Interviewer: The target is Deoxyribonuclease NucA/NucB, from Bacteroidales; the sequence shown may be one domain of it.
Target sequence: MKEVDADTHKVEVTISKSDYPETGQHIEDAIVSGKPDIVTIARDKAKQNRANSLRGIKTRPKLDRDEWPMAMFKEGGTNADIRHISASDNRGAGSAIGNALIDYPNGTKVKVIIKNR
Starting binder, the first incumbent: MSEEERLRRVRAAIRRLIENDDGDSERYVALSDEILATLSDEEAELFEAASEDYGSGMDPEDVLEELSE

Co-folded model of the target and the binder:
């Protein structure tokens, strides 16, 4: 039953490629390839999503296994797009996104917007 | 230094980072780099993985639990 589309409260999070070039590019590429740009907060699934998306993918020094959609989103997990990006970029972007959404509950729908500047 | 003590040090390091995550991403990255500079290569690898898990949205309790393995 699709009756809440007009009732949805969309939170927007903007990621600037000037601030986070590798994370911003990864998300943009993932969306172009078919991953969602509207995601749903599901922190209770984050541990499982992380385990599912990273199975068999090892860490590398100074690089992080960046996910889009992130593990904290319902759309993450097994089908997430994974890319090794610089750990510094990933940490900054992850902190920015997490803190932008910290006051919103599970089930909140979030639109992610990538800016070139 | 024992592996148990190494893990204890890494958990303290990641706890310090997480507890100071206040929405200023530049400060967060700077603190992360500061902490990394104090760690051995083995500790740094564990710290990076834990930081990665936290940044993906994992609950701090779960991040710390994985360092016990």
């Amino acid at each position: 039953m699709k009756e809440v589309d007009a009732d949805t409260h969309k939170v927007e999070v903007t990621i600037s490629k000037s601030d986070y070039p590798e994370t911003g590019q990864h998300i943009e590429d993932a969306i172009v390839s078919g991953k969602p740009d509207i995601v749903t907060i599901a922190r209770d699934k984050a541990k499982q999503n992380r385990a599912n998306s990273l199975r068999g993918i090892k860490t590398r020094p100074k690089l992080d296994r960046d996910e889009w959609p992130m593990a904290m989103f319902k759309e993450g997990g097994t089908n997430a797009d994974i890319r090794h990006i610089s750990a510094s970029d990933n940490r900054g972007a992850g902190s920015a996104i997490g803190n932008a959404l910290i006051d919103y509950p599970n089930g909140t729908k979030v639109k992610v917007i990538i800016k070139n500047r | 230094m024992s592996e148990e003590e190494r893990l204890r040090r890494v958990r303290a390091a990641i706890r310090r980072l997480i507890e100071n995550d206040d929405g200023d991403s530049e400060r967060y990255v700077a603190l992360s780099d500061e902490i990394l500079a104090t760690l051995s290569d083995e500790e740094a690898e564990l710290f990076e993985a834990a930081s990665e898990d936290y940044g993906s949205g994992m609950d701090p309790e779960d991040v710390l639990e994985e360092l016990s393995e």

Designer: Everything we discuss, structures and rankings alike, is a prediction model's view of the interface, not a laboratory measurement.

Interviewer: The first round is S25→K + D62→E + E65→A. What is the predicted consequence for binding?

Designer: Decline. The incumbent stays. Its S25, on helix 2, hydrogen-bonds to the target's Y20 and to the backbone of G92 and A96. On helix 4, D62 forms a salt bridge with the target's K47, and E65 sits at the edge of that lysine. With all three swaps, the model no longer settles on a binding pose. Lysine may be too bulky for serine's close-fitting spot, but the round can't separate the swaps.

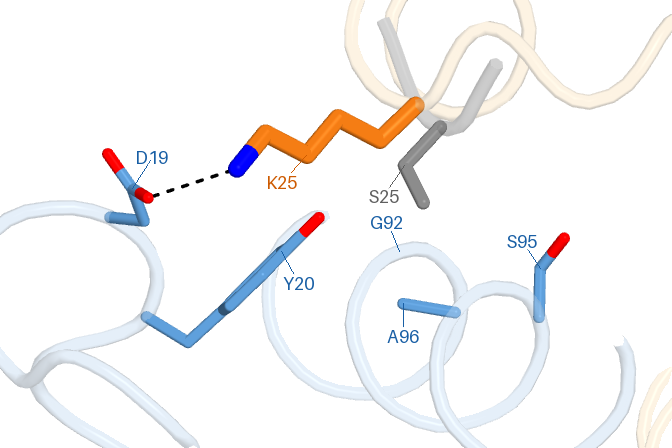
S25→K on the binder, with target residues D19, Y20, G92, S95 and A96; the old side chain is gray, the new one orange and the target blue. Throughout, dashed lines are the polar contacts of just the one model drawn; some don't hold up in repeat predictions, and the text doesn't count them.

Interviewer: Next, E48→Y + E52→D + M58→Y. Would that likely compromise the binder's hold?

Designer: Yes, the hold is predicted to weaken, so the incumbent stays. On helix 3, E48 pairs with the target's R91 but lies near D64, a like charge. E52 bridges the target's R50 and R65, and M58, in the loop that follows, rests against A46, K47 and R50. The new version has no dependable pose. Two bulky aromatic rings arriving together may be hard to fit, though that is only an inference.

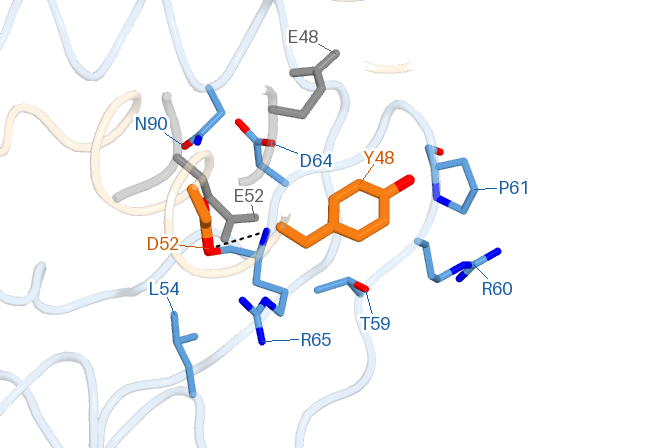
E52→D and E48→Y on the binder, with target residues L54, T59, R60, P61, D64, R65 and N90.

Interviewer: S32→Q + S51→Y. Any predicted binding penalty?

Designer: Yes, a penalty; neither swap is kept. S32, on helix 2, hydrogen-bonds to the target's R91, and S51, on helix 3, only grazes the same arginine. Afterwards the model can't place the binder with confidence, so there are no new contacts to read, and nothing here tells us which swap does the harm.

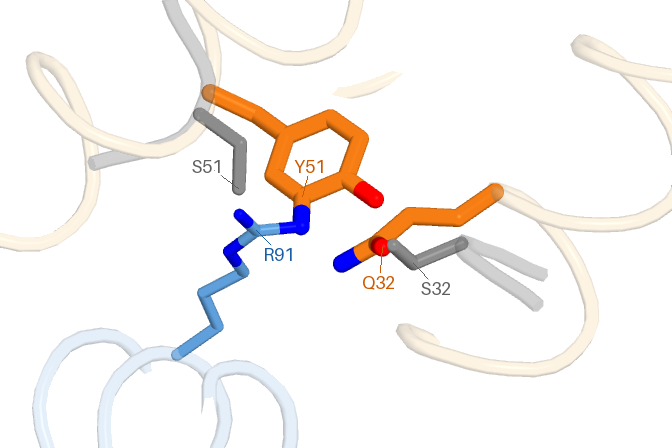
S51→Y and S32→Q on the binder, with target residue R91.

Interviewer: E52→D + G55→V. How does this binder compare with the incumbent?

Designer: It is predicted to bind better, and both swaps carry forward. D52 keeps the salt bridge with the target's R50 and gains a hydrogen bond to N90, but loses R65. V55, also on helix 3, now lies against the target's R91 and G94, where glycine made only slight contact. Valine's added nonpolar surface may help, but the swaps came together, so neither gets the credit.

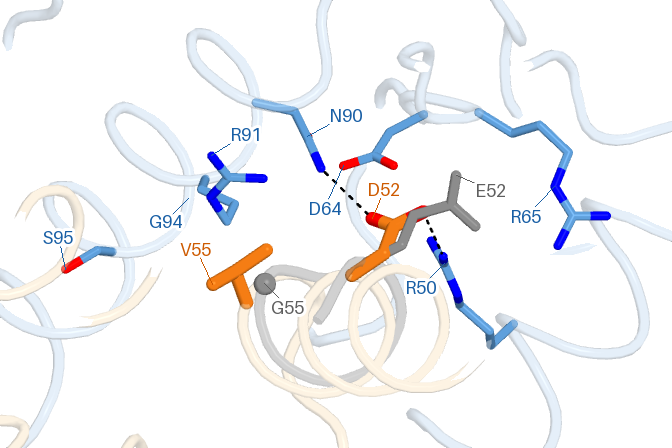
E52→D and G55→V on the binder, with target residues R50, D64, R65, N90, R91, G94 and S95.

Interviewer: G57→I, alone. Does it cost us anything in binding?

Designer: Yes, binding is predicted to be lost, and G57 stays. This loop glycine lightly touches the target's A46 and M72. With isoleucine there, the predicted pose is no longer reliable. The likely problem is size: a branched side chain where there was none.

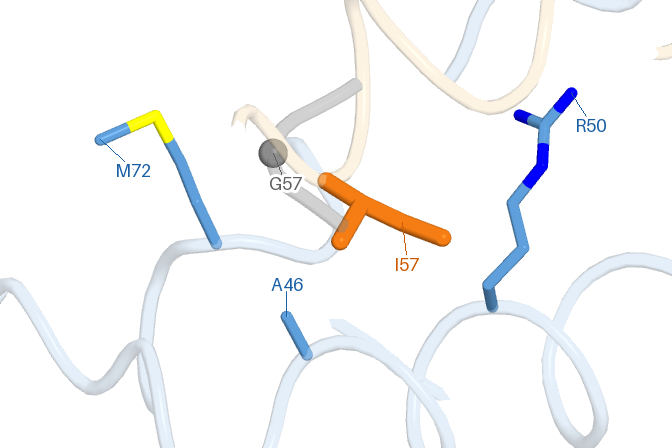
G57→I on the binder, with target residues A46, R50 and M72.

Interviewer: Verdict on Y28→W + S32→E + E48→Y?

Designer: Detrimental, and by a large predicted margin; the incumbent stays. Y28, on helix 2, lies against the target's S95, while S32 and E48 both engage R91. An acid at 32 might look natural beside an arginine, yet the triple swap leaves no trustworthy pose. Two larger aromatic side chains may crowd the interface, but the blame can't be divided.

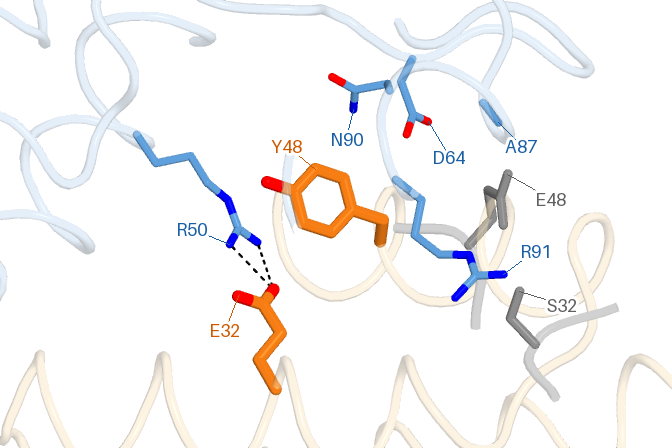
E48→Y and S32→E on the binder, with target residues R50, D64, A87, N90 and R91.

Interviewer: D21→N. The predicted consequence?

Designer: None. It ranks about level, so the incumbent keeps D21. This loop residue hydrogen-bonds to the target's N99 either way, which fits the tie: both side chains are polar and similar in size. Elsewhere, the model drops E48's salt bridge with the target's R91 and adds a backbone-to-backbone hydrogen bond from S56 to A71.

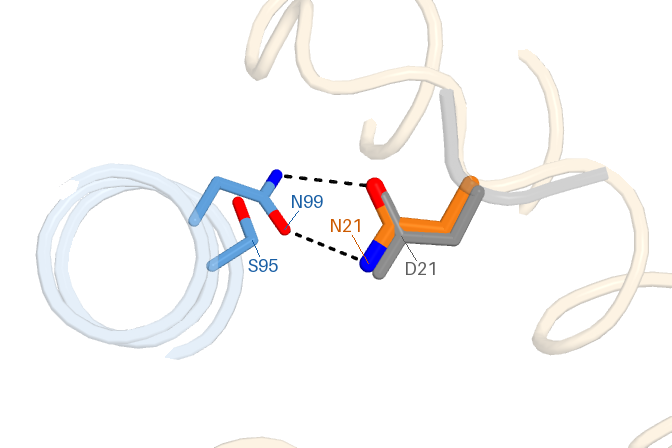
D21→N on the binder, with target residues S95 and N99.

Interviewer: D21→N again, now with L36→E + D52→E. Is the hold likely to be compromised?

Designer: Unlikely; it is predicted to tighten, and all three swaps carry forward. On helix 2, L36 had little contact, while E36 forms a salt bridge with the target's R91. E52 is back, bridging both R50 and R65. N21 keeps its bond to N99. D33 and E48 lose their salt bridges with R91, so the gain isn't a simple tally. Extra acid reach toward the target's arginines is a reasonable inference, shared between positions 36 and 52.

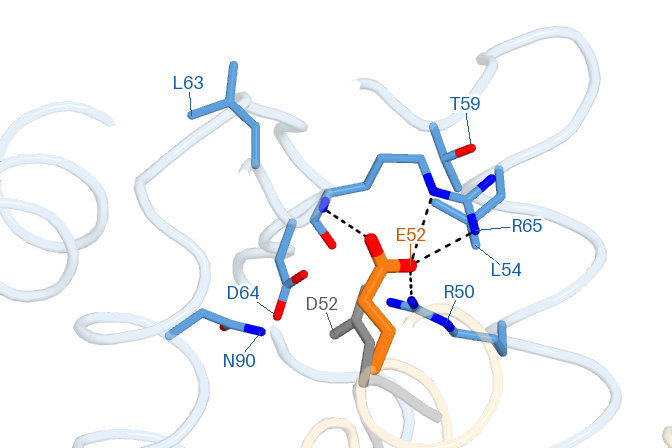
D52→E on the binder, with target residues R50, L54, T59, L63, D64, R65 and N90.

Interviewer: E48→R + S51→K + G57→Q. Any predicted penalty?

Designer: Yes, a penalty; none is kept. R48 does find partners, hydrogen-bonding to the target's T59 and lying along R60 and P61. Q57 reaches the backbone of G94. But the whole pose shifts, and N21 loses N99 while S25 loses G92. Putting more positive charge near the target's R60 and K62 may be part of the trouble.

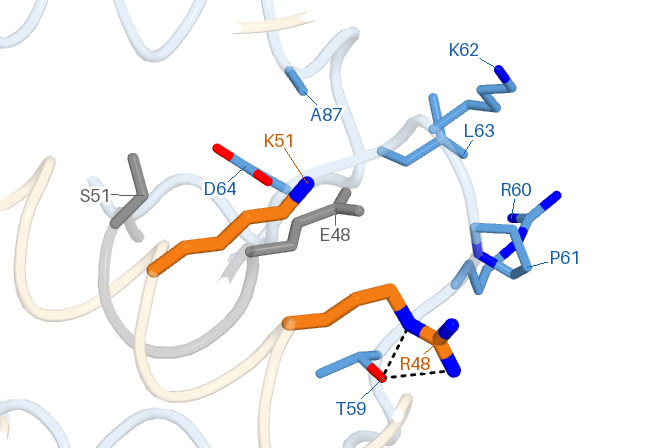
E48→R and S51→K on the binder, with target residues T59, R60, P61, K62, L63, D64 and A87.

Interviewer: S25→A + S32→Y. How does it compare with the incumbent?

Designer: Comparably, by prediction, so the incumbent stays. A25 gives up serine's hydrogen bonds but still nestles against the target's G92 and A96. Y32 keeps the bond to R91 and adds contact with it. An aromatic ring sits well against arginine, which might offset what position 25 loses. The pair can't prove that.

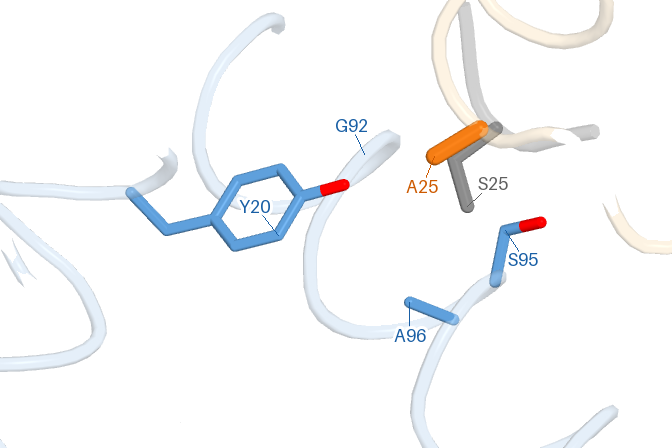
S25→A on the binder, with target residues Y20, G92, S95 and A96.

Interviewer: S32→Y returns, with E52→A + M58→S. Does that cost us binding?

Designer: Yes, a large predicted loss; all three are dropped. E52's salt bridges with the target's R50 and R65 can't be made by alanine, and serine offers far less surface than M58 did against A46, K47 and R50. The model finds no firm pose. Losing the acid is a plausible cause, but not an isolated one.

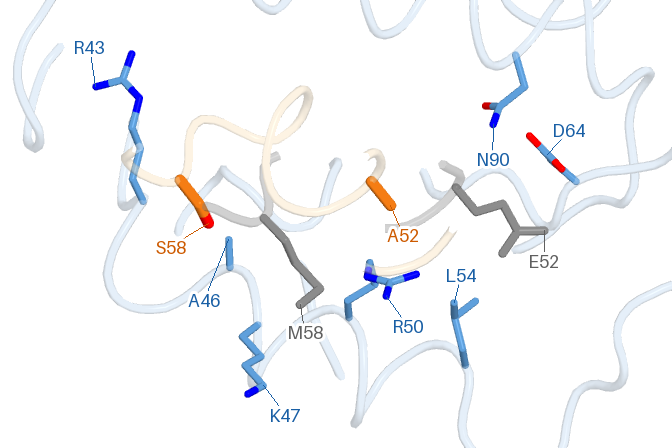
E52→A and M58→S on the binder, with target residues R43, A46, K47, R50, L54, D64 and N90.

Interviewer: Verdict on D33→E?

Designer: Beneficial, by prediction, and it carries forward. D33, on helix 2, has no steady contact in the incumbent. E33 lightly touches the target's S88 and R91, and neighbouring S32 now rests against R91. The longer acid may simply reach nearer to that arginine, though such slight contacts only partly explain the gain.

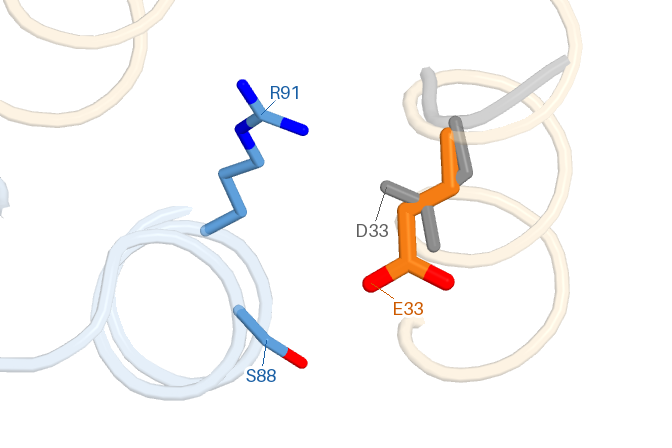
D33→E on the binder, with target residues S88 and R91.

Interviewer: E48→Q, alone. One word?

Designer: Improvement, and a large one in the predictions; Q48 carries forward. E48 touched the target's K62 and bonded to its backbone. Q48 hydrogen-bonds to the backbone of R60, K62 and L63 and to D64 itself, and also rests against T59. The likely reason is charge: a neutral amide can sit beside D64 without the repulsion an acid would feel.

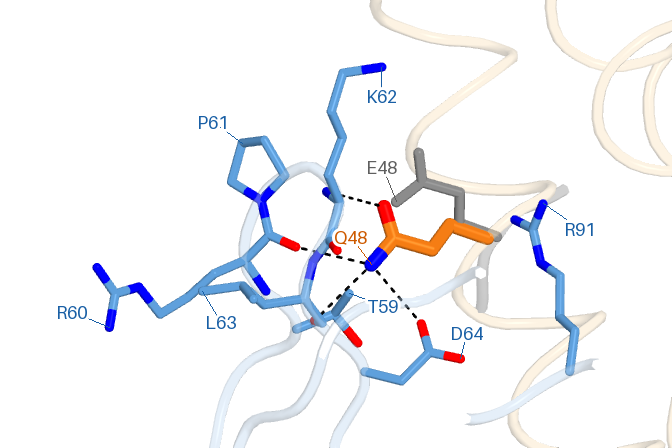
E48→Q on the binder, with target residues T59, R60, P61, K62, L63, D64 and R91.

Interviewer: The same kind of swap at the next contact: E52→Q. Would it compromise the hold?

Designer: Yes, very likely; the predicted drop is large, and E52 stays. Q52 still hydrogen-bonds to the target's R50 and to the backbone of R65, but both salt bridges are gone. Glutamine is about the same size as glutamate, so the missing negative charge is the natural suspect.

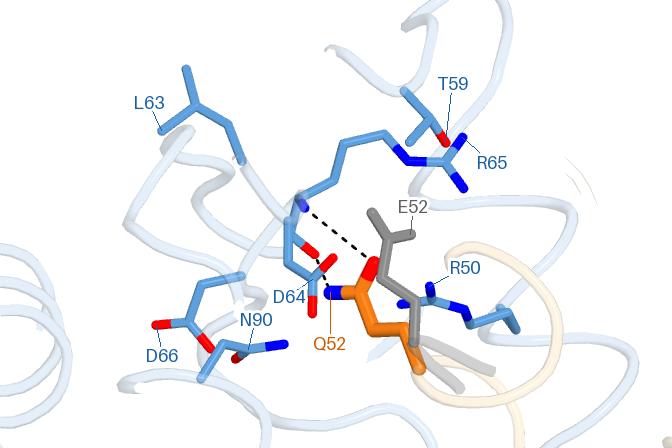
E52→Q on the binder, with target residues R50, T59, L63, D64, R65, D66 and N90.

Interviewer: Q48→D. Any penalty?

Designer: Yes, a heavy one by prediction, so Q48 stays. D48 forms a salt bridge with the target's R91 but abandons the hydrogen bonds to R60, K62, L63 and D64. Aspartate is shorter and brings negative charge back near D64, and one new salt bridge doesn't appear to make up for that.

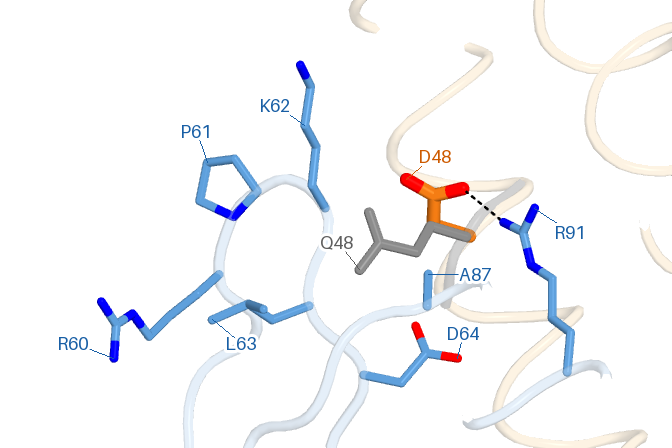
Q48→D on the binder, with target residues R60, P61, K62, L63, D64, A87 and R91.

Interviewer: S56→G + D62→E. How does the binder compare?

Designer: About equal in predicted binding, so the incumbent stays. S56, at the end of helix 3, loses its side-chain bond to the target's R50, but G56 keeps the backbone-to-backbone hydrogen bonds with A71 and M72. E62 rests against K47 just as D62 did. Those retained contacts may be why little changes.

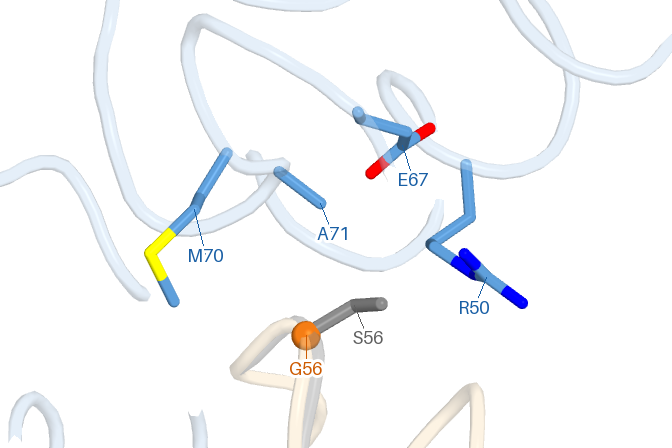
S56→G on the binder, with target residues R50, E67, M70 and A71.

Interviewer: E3→R + E19→D + E69→Q. Does this cost us anything?

Designer: No, it is predicted to gain binding, and all three swaps carry forward. Positions 3 and 19 are on helix 1, and 69 is the chain's end. None has steady contact with the target before or after, so the contacts don't explain the gain.

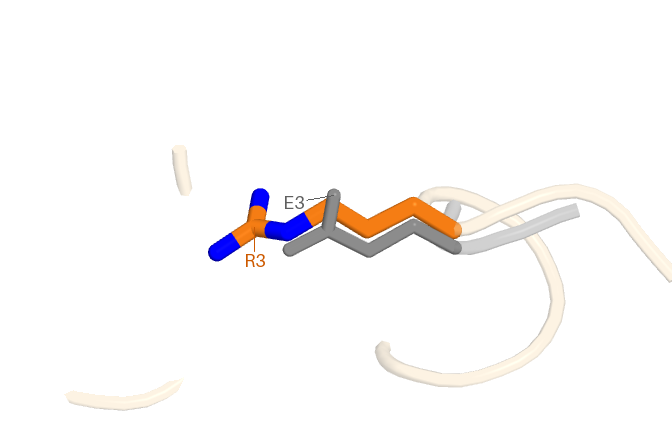
E3→R on the binder, with no target residue close enough to be drawn.

Interviewer: So where does the design end up?

Designer: With that version as the overall best, predicted to bind far better than the start.
Final binder: MSREERLRRVRAAIRRLIDNNDGDSERYVALSEEIEATLSDEEAELFQAASEDYVSGMDPEDVLEELSQ

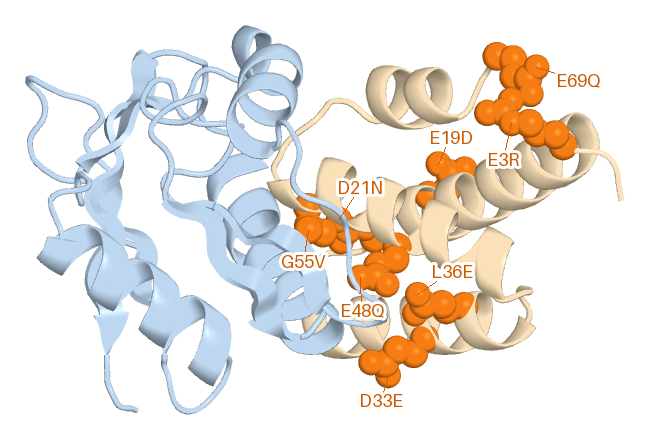
The whole final complex, with the target pale blue, the binder pale orange and the side chains that differ from the start shown as orange spheres.

Interviewer: What does this target want from a binder?

Designer: The predictions favor acids facing its arginines. Position 52 matters most clearly: glutamate bridges R50 and R65, and removing only its charge is costly. Aspartate there also appears in an improved design, though alongside V55. Glutamate at 33 helps on its own, and E36, which pairs with R91, arrives in a winning group.

Position 48 wants the opposite treatment: a neutral, polar glutamine that can hydrogen-bond along the stretch from R60 to D64. Glutamate and aspartate both rank well below it, and tyrosine and arginine appear only in losing groups.

Interviewer: And what should a designer avoid?

Designer: Bulk at G57, since isoleucine alone hurts. Lysine at 25 is suspect, while small serine or alanine seems workable. At 32, serine is the safe choice; tyrosine ties in one pairing and falls in another group. M58 is best left alone, as both replacements sit in losing groups. Positions 21, 56 and 62 look more forgiving, provided N99, the backbone bonds near M72 and the contact with K47 are kept. And a salt bridge isn't automatically a gain: D48 makes one and still ranks far worse.